# Editing a nanobody against a Corynebacterium regulator

The target was a putative bacterial sensory transduction regulator from Corynebacterium.

Target sequence: MSTEFPLVTPERLTHILAGYGVVPEIDGDYLAAELDGLFLLMQIQAPQVMRMAVIRENVPIAAERFPELEAWSGFSNRMSMFGKTVVGSDADSGVFVRRDCAFPIRNGASDEQLQEWIDAGFESAFELFDALRFDLNLP

Starting nanobody, numbered sequentially along the chain: QVQLVESGGGLVQPGGSLRLSCAASRSISVMYKVGWYRQAPGKERESVASHFSSGRTNYADSVKGRFTISRDNAKNTVYLQMNSLKPEDTAVYYCTTELGGWEPPSWGQGTQVTVSS

Predicted structure:
């Protein structure tokens, strides 16, 4: 049997997010928030998985360069050990980039583990967005 | 999947106003984007107005200054206030919600708006 780790809950995630200065909106197992102009979405897909996405919309790249962004995202996904990159474009959002992560939670998590997982998800997204700016020569 | 039910459509004279409502079966407070699309006969569905979780809004050029999107999270309802209506605004109007791209957007069944001179 697994060690005694508490279940992952929206309340525990909210506590961790408070350390980032963020108060999420909650609907069942979904949490959503804004952080530094980014959209955070989390879901507890009980019992196995917690999902986390960080979305940057309105990326300052000309629309005609979208094929370059798609190629870059393919490279990012091919080289990534952690997380998935999704890119898209539409008239409303402009160009957007999303970083997806998932964490196994069937056996729960200690507070320390949960903190580290959330920190890793944010770090992965921020590193991706920095690489986006540098690799595509954006402001 | 979210159920969306539009209401408030109807027949109106040019220059008139209508307010469309969209009732959602789950909380819209976690939705990345809510919006209104329209489809006129023989045309493709087009975006009319969007309201993002950040509070940012976006409007089609043809409706800027005349249409206003809003949401009421407490009532799980999205609104489209349409003023100074023109015959060109005649279409079926659809409500949509998007949960960050993890799932396909949800769509309502539409409400008819007819602007007749």
């Amino acid at each position: 049997m697994s060690t005694e780790f508490p279940l992952v809950t929206p309340e525990r995630l909210t506590h961790i997010l408070a350390g980032y200065g963020v108060v999420p909106e909650i609907d069942g197992d979904y949490l959503a928030a804004e952080l530094d102009g980014l959209f955070l979405l989390m879901q507890i897909q009980a019992p196995q998985v917690m999902r986390m996405a960080v979305i940057r919309e309105n990326v300052p790249i000309a629309a005609e360069r979208f094929p370059e962004l798609e190629a870059w995202s393919g490279f990012s996904n091919r080289m990534s050990m952690f997380g998935k990159t999704v890119v898209g474009s539409d008239a409303d959002s402009g160009v957007f980039v999303r970083r997806d992560c998932a964490f196994p939670i069937r056996n729960g998590a200690s507070d320390e583990q949960l903190q580290e997982w959330i920190d890793a998800g944010f770090e992965s997204a921020f590193e991706l967005f920095d690489a986006l700016r540098f690799d595509l020569n954006l402001p | 999947q979210v159920q969306l039910v539009e209401s408030g459509g109807g027949l109106v004279q040019p220059g008139g106003s209508l307010r469309l409502s969209c009732a959602a079966s789950r909380s819209i407070s976690v939705m990345y984007k809510v919006g209104w699309y329209r489809q006129a006969p023989g045309k493709e569905r087009e975006s009319v107005a969007s309201h993002f979780s950040s509070g940012r809004t976006n409007y089609a050029d043809s409706v800027k200054g005349r249409f206003t999107i809003s949401r009421d999270n407490a009532k799980n309802t999205v609104y489209l206030q349409m003023n100074s209506l023109k015959p060109e605004d005649t279409a079926v109007y659809y409500c949509t919600t998007e949960l960050g791209g993890w799932e396909p957007p949800s769509w309502g069944q539409g409400t008819q708006v007819t602007v007749s001179s």

All structures and binding effects here come from computation, not measurement.

## Gly101 to Glu

For Gly101 to Glu in the binder's CDR3, the predicted binding verdict was unfavorable. Glycine had made a backbone hydrogen bond to target Arg98, whereas glutamate rested against target Phe96. No salt bridge with the arginine appeared, so the edit probably traded a useful bond for a poor setting for a charge. The starting design remained the template, the best design so far.

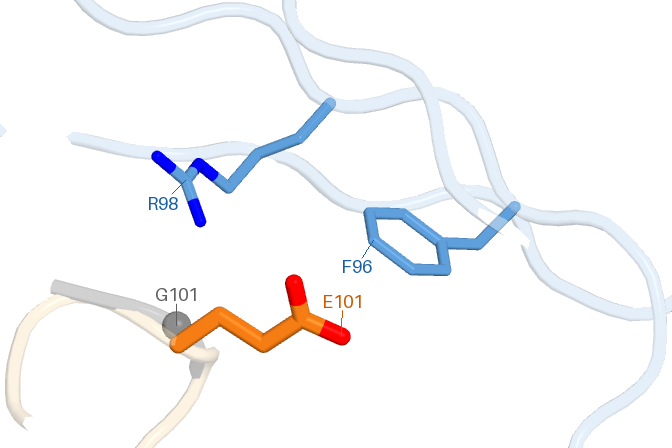
Gly101 to Glu, with the old residue in gray, the new in orange, and target Phe96 and Arg98 in blue. These views use one predicted model apiece and draw its polar contacts as dashes; the text follows the consensus of the predictions, so the two can differ.

## Gly100 to Asn and Trp102 to Phe

When Gly100 to Asn and Trp102 to Phe were modeled together in CDR3, the complex was greatly destabilized. Gly100 had made a backbone hydrogen bond to target Arg98. Trp102 had covered target Tyr30, Leu41 to Gln43 and Arg51 to Ala53, and hydrogen-bonded to target Asp100. The mutant could not be placed reliably, and neither edit could be blamed alone.

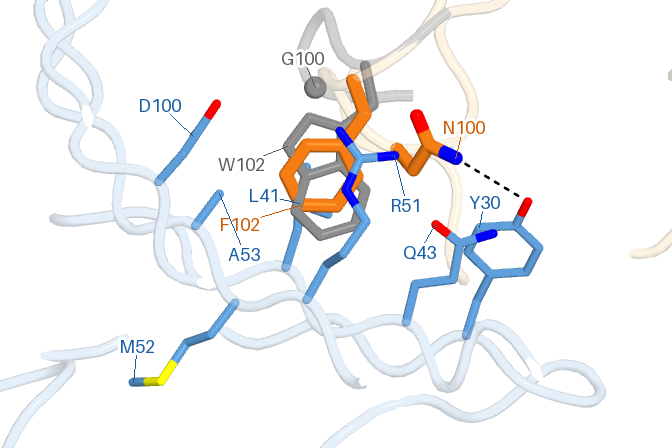
Gly100 to Asn and Trp102 to Phe, with target Leu41, Arg51 and Asp100.

## Ser29 to Lys, Val30 to Tyr and Tyr32 to Asn

The form with Ser29 to Lys, Val30 to Tyr and Tyr32 to Asn in CDR1 was predicted to grip the target far less tightly. In the template, Ser29 touched target Glu25, Val30 sat against target Glu25, Ile26, Asp27 and Ala32, and Tyr32 met target Phe39 and Glu57. Crowding or the lost ring at position 32 may have mattered, but there was no trustworthy structure to check.

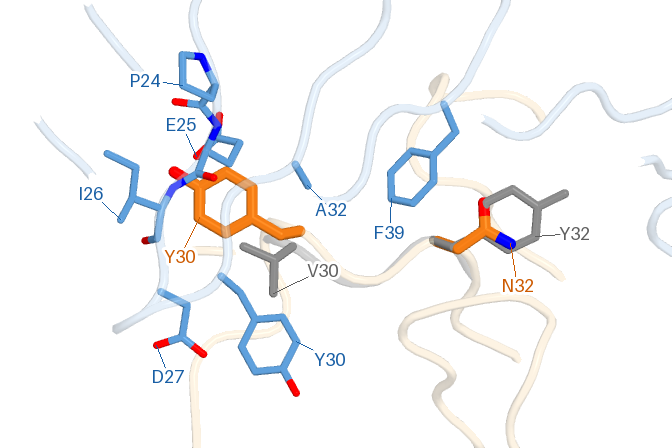
Val30 to Tyr and Tyr32 to Asn, laid onto the template's pose, with target Glu25, Ala32 and Phe39.

## Ser27 to Gln, Ser29 to His and Ser50 to Asn

For Ser27 to Gln and Ser29 to His in CDR1, with Ser50 to Asn in CDR2, the computed verdict was strongly unfavorable. Ser27 and Ser29 had touched target Asp27 and Glu25, respectively, while Ser50 hydrogen-bonded to target Asp92. Each replacement needed more room, but the mutant's position on the target was too uncertain to reveal a cause.

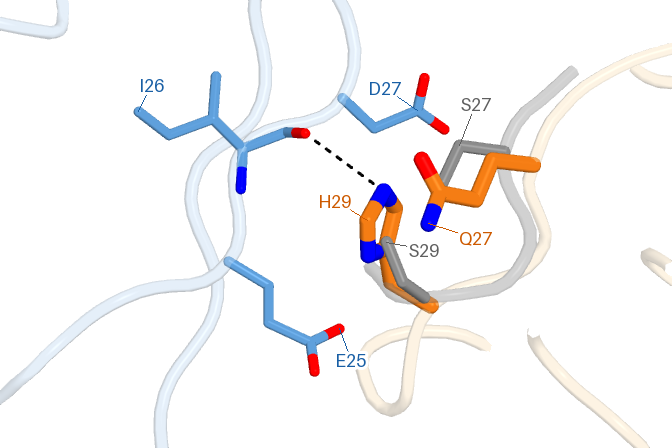
Ser27 to Gln and Ser29 to His, with target Glu25, Ile26 and Asp27.

## Ser29 to Phe

When Ser29 to Phe was modeled alone, the complex was severely destabilized. The small serine had fitted beside target Glu25, but with phenylalanine no dependable arrangement emerged. A large hydrophobic ring seemed ill suited to this acidic strand.

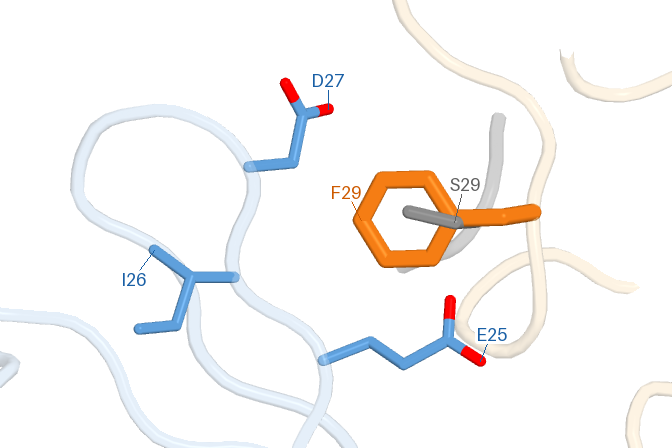
Ser29 to Phe, with target Glu25, Ile26 and Asp27.

## Val30 to Thr

The Val30 to Thr form was predicted to hold the target less tightly. Threonine kept valine's contacts with target Glu25, Asp27 and Ala32 but lost Ile26. Elsewhere, binder Tyr32 gained target Ile55, and binder Trp102 left target Tyr30. Threonine resembles valine with a hydroxyl in place of a methyl, so the result suggested a need for hydrophobic character here.

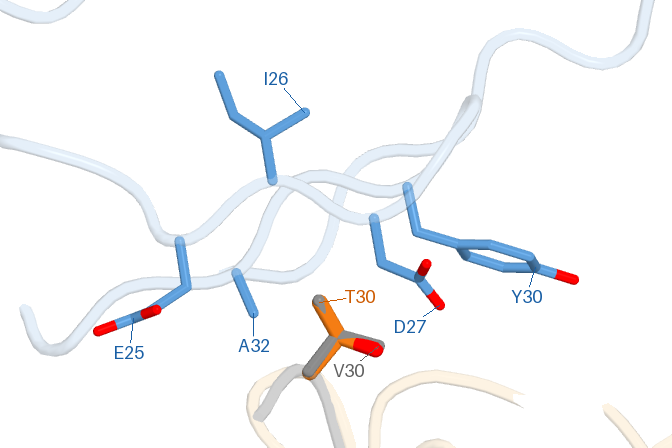
Val30 to Thr, with target Glu25, Ile26, Asp27 and Ala32.

## Ser29 to His

For Ser29 to His alone, the predicted verdict was unfavorable. Histidine touched target Glu25 as serine had, while binder Ser53 lost its hydrogen bond to target Glu34. The extra bulk brought no new partner and may have disturbed the seating of CDR2.

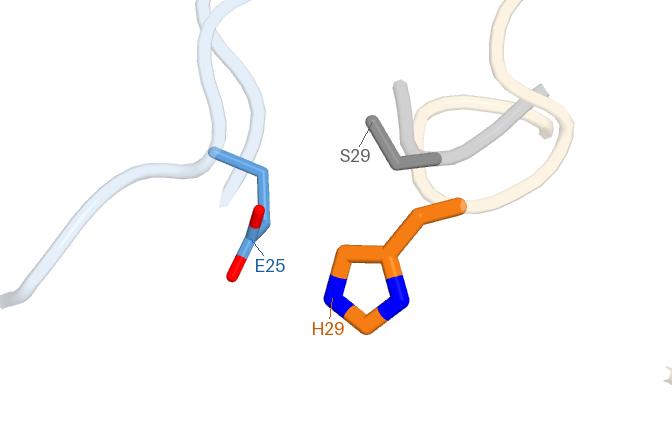
Ser29 to His, with target Glu25.

## Ser27 to Gln and Ser29 to Arg

When Ser27 to Gln and Ser29 to Arg were modeled, the complex was greatly destabilized. Both kept the serines' contacts, with Gln27 adding a backbone hydrogen bond to target Asp27 and Arg29 a salt bridge to target Glu25. These contacts did not explain the result: pairing opposite charges was no guarantee of improvement.

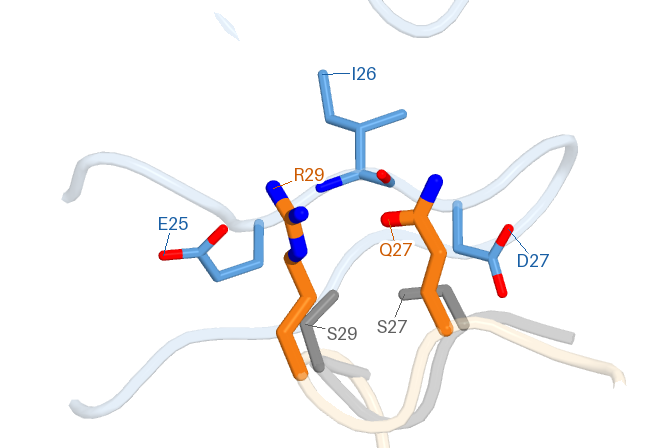
Ser27 to Gln and Ser29 to Arg, with target Glu25, Ile26 and Asp27.

## Val30 to Asn and Gly101 to Gln

The form with Val30 to Asn and Gly101 to Gln was expected to grip less tightly. Asn30 retained only target Glu25, and neighboring CDR1 residues lost contacts too. Gln101 reached target Ile55 and Phe96 and still hydrogen-bonded to target Arg98. The losses in CDR1 may have outweighed the gains, although neither edit was tested alone.

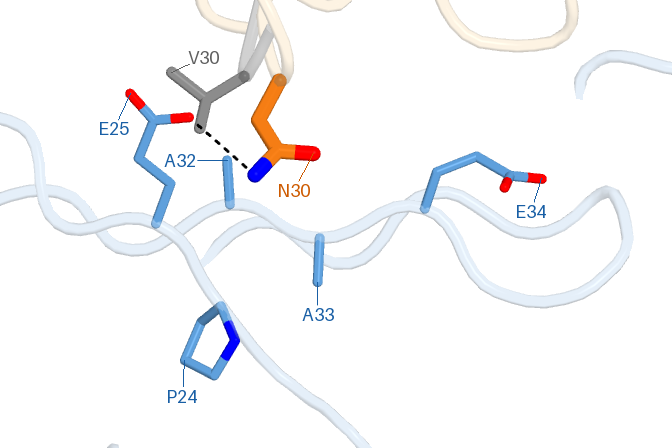
Val30 to Asn, with the old binder laid onto the new pose, beside target Glu25, Ala32 and Glu34.

## Gly100 to Ser

For Gly100 to Ser, the computed verdict was unfavorable. Serine only grazed target Leu41, and the backbone hydrogen bond to target Arg98 disappeared. Binder Ser53 and Ser54 also lost their bonds to target Glu34. Glycine fits spaces and backbone angles that other residues cannot, which may have mattered in this loop.

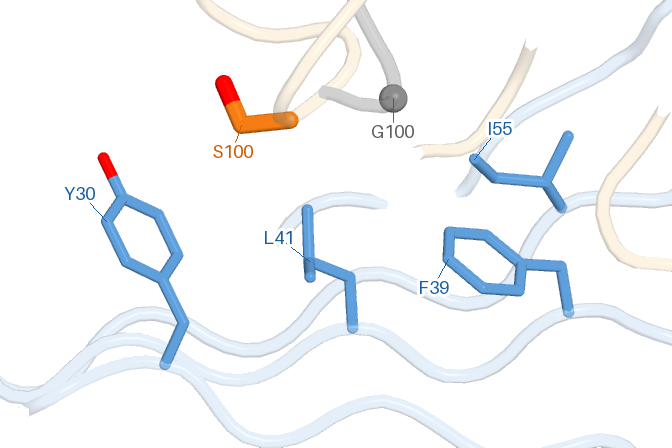
Gly100 to Ser, with target Tyr30, Phe39, Leu41 and Ile55.

## Ser29 to Ile

The Ser29 to Ile form had a weaker predicted grip. Isoleucine still met target Glu25, but binder Val30 exchanged that residue for target Tyr30, and binder Ser53 and Ser54 lost their hydrogen bonds to target Glu34. As with histidine, added bulk appeared to unsettle contacts elsewhere.

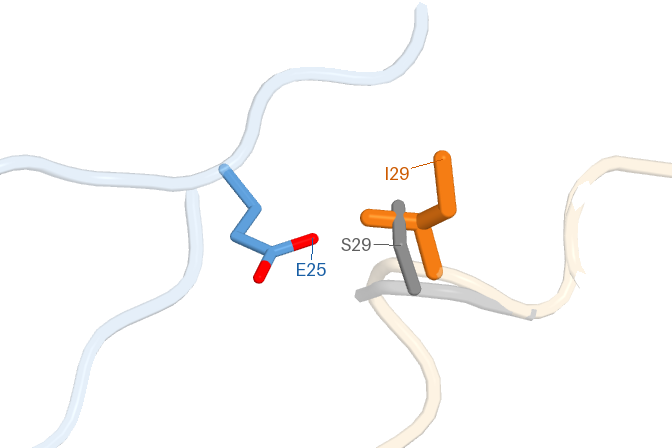
Ser29 to Ile, with target Glu25.

## Val30 to Ile

When Val30 to Ile was modeled, the complex was stabilized. Isoleucine kept all of valine's partners and also reached target Tyr30. Binder Ser29 gained a hydrogen bond to target Glu25, and binder Tyr32 met target Ile55. The extra carbon probably filled the site better while preserving its hydrophobic character. This mutant replaced the starting design as the template.

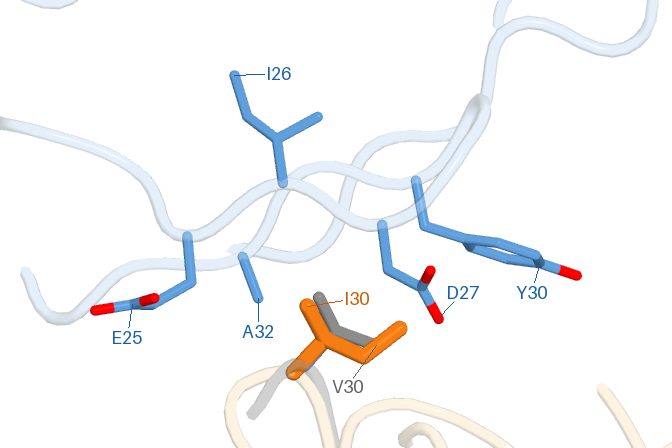
Val30 to Ile, with target Glu25, Ile26, Asp27, Tyr30 and Ala32.

## Ser29 to Ala and Ser53 to Tyr

For Ser29 to Ala with Ser53 to Tyr, the predicted verdict was favorable. Alanine stayed against target Glu25 without serine's hydrogen bond. In CDR2, Tyr53 gave up serine's bond to target Glu34 but lay across target Ala32, Ala33, Glu34 and Phe39, hydrogen-bonding to the Ala32 backbone. That broader contact plausibly outweighed the lost bonds, though the credit could not be divided between the edits. Both entered the template.

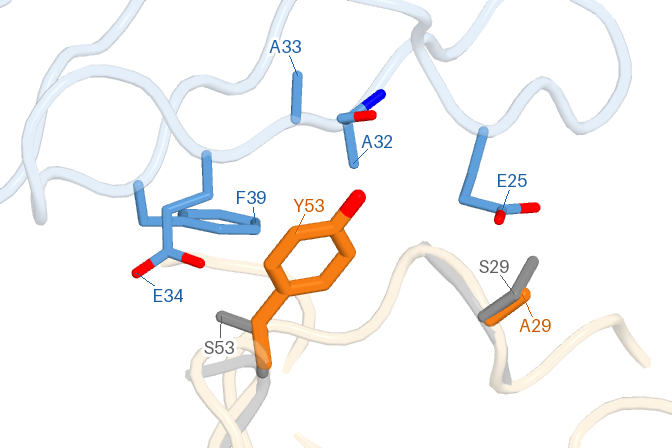
Ser29 to Ala and Ser53 to Tyr, with target Glu25, Ala32, Glu34 and Phe39.

## Phe52 to Tyr, Arg56 to Tyr and Trp102 to Phe

The form with Phe52 to Tyr, Arg56 to Tyr and Trp102 to Phe was predicted to grip more tightly. Phe52 had touched target Glu57, Asp92 and Ser93. Tyr52, with its added hydroxyl, hydrogen-bonded to that aspartate and lay against target Glu57 and Asn58. Tyr56 rested on target Glu57 without arginine's salt bridge. Phe102 kept most of tryptophan's partners but lost target Met42 and Asp100.

Elsewhere, binder Lys33 gained a salt bridge to target Asp90 and binder Tyr32 bonded to the backbone of target Arg56, while binder Gly100 lost its bond to target Arg98. A better fit around the target's loops may have helped, but no edit was isolated. All three joined the template.

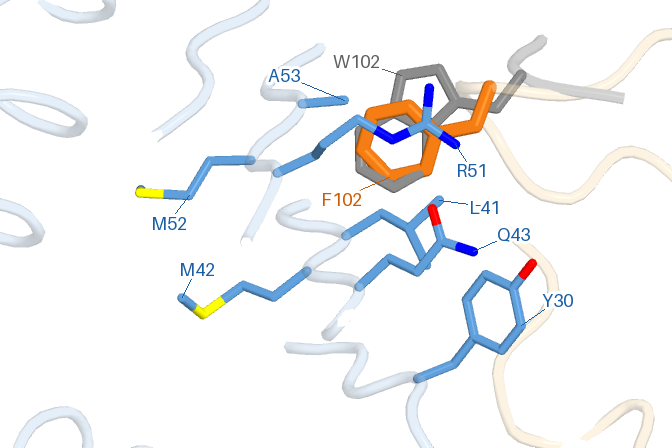
Trp102 to Phe, with target Leu41, Met42, Gln43, Arg51, Met52 and Ala53.

## Phe102 to Ser

For Phe102 to Ser, the computed verdict was roughly neutral. Phenylalanine had covered target Leu41, Gln43 and Arg51 to Ala53, whereas serine merely brushed target Arg98. Binder Gly101 regained its backbone bond to that arginine, and binder Arg26 met target Tyr30. Either these gains compensated or the ring contributed less than its footprint implied. The template kept Phe102.

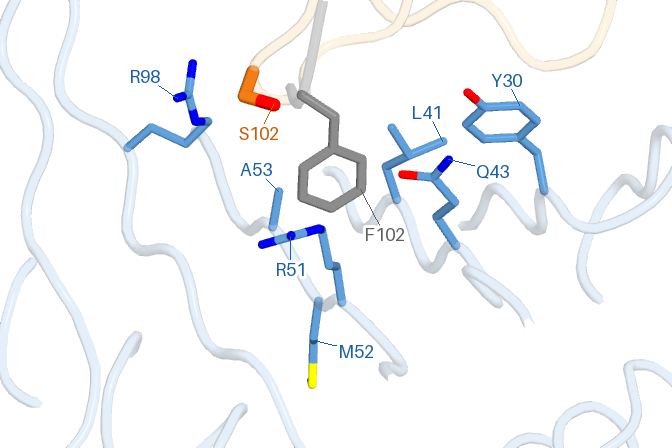
Phe102 to Ser, with target Leu41, Gln43, Arg51 and Arg98.

## Gly100 to Val

When Gly100 to Val was modeled, the complex was destabilized. Glycine had skimmed target Phe39, Leu41, Ala53, Ile55 and Arg98. Valine settled against that leucine, but binder Tyr32, Tyr56 and Phe102 lost interactions with target Arg56, Glu57 and Met52, respectively. Despite the largely hydrophobic surroundings, a side chain here again seemed to disturb the wider fit, and glycine stayed.

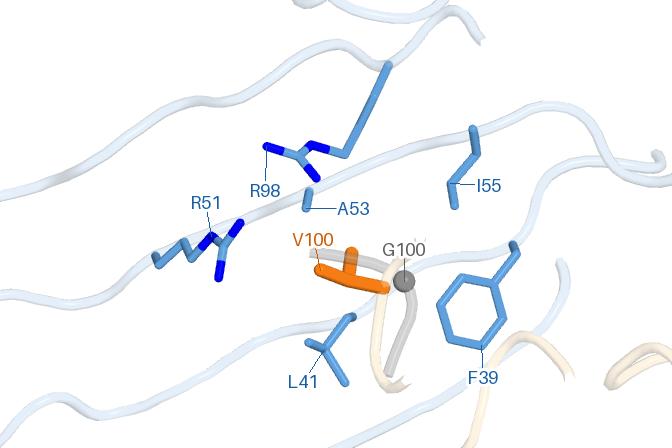
Gly100 to Val, with target Phe39, Leu41, Ala53, Ile55 and Arg98.

## The final design

The best design carried Ser29 to Ala, Val30 to Ile, Phe52 to Tyr, Ser53 to Tyr, Arg56 to Tyr and Trp102 to Phe. Its predicted binding was far better than that of the starting design, and its interface was modeled with confidence.

Final sequence: QVQLVESGGGLVQPGGSLRLSCAASRSIAIMYKVGWYRQAPGKERESVASHYYSGYTNYADSVKGRFTISRDNAKNTVYLQMNSLKPEDTAVYYCTTELGGFEPPSWGQGTQVTVSS

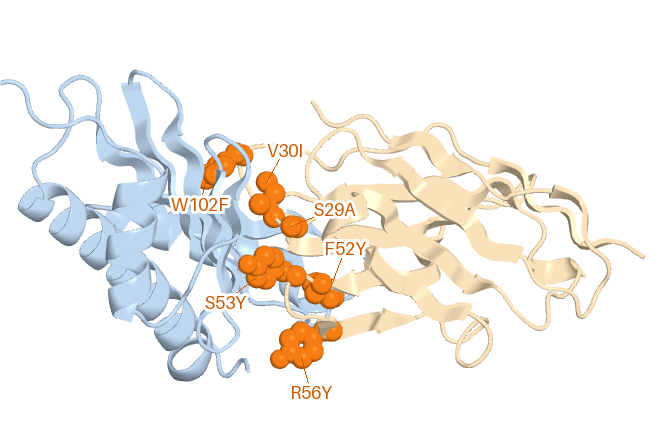
The whole final complex, with the target in pale blue, the binder in pale orange and the changed side chains as orange spheres.

## What this target wants from a binder

In CDR1, the predictions favored a small residue at position 29 beside target Glu25, and a medium hydrophobic one, preferably isoleucine, at position 30. In CDR2 they favored tyrosines at 52, 53 and 56, between them covering target Ala32 to Glu34, Phe39 and Glu57, although each arrived with other edits. Binder Tyr32 also met target Phe39 and Glu57, while binder Lys33, Ser47, Ser50 and Tyr52 offered a positive charge and hydrogen bonds to the target's acidic Asp90 to Asp92 loop.

In CDR3, the predictions favored glycine at 100 and 101, while position 102 accepted phenylalanine and serine about equally. They argued against bulk at 29, polar replacements at 30, and side chains in place of those glycines, even where a new contact formed.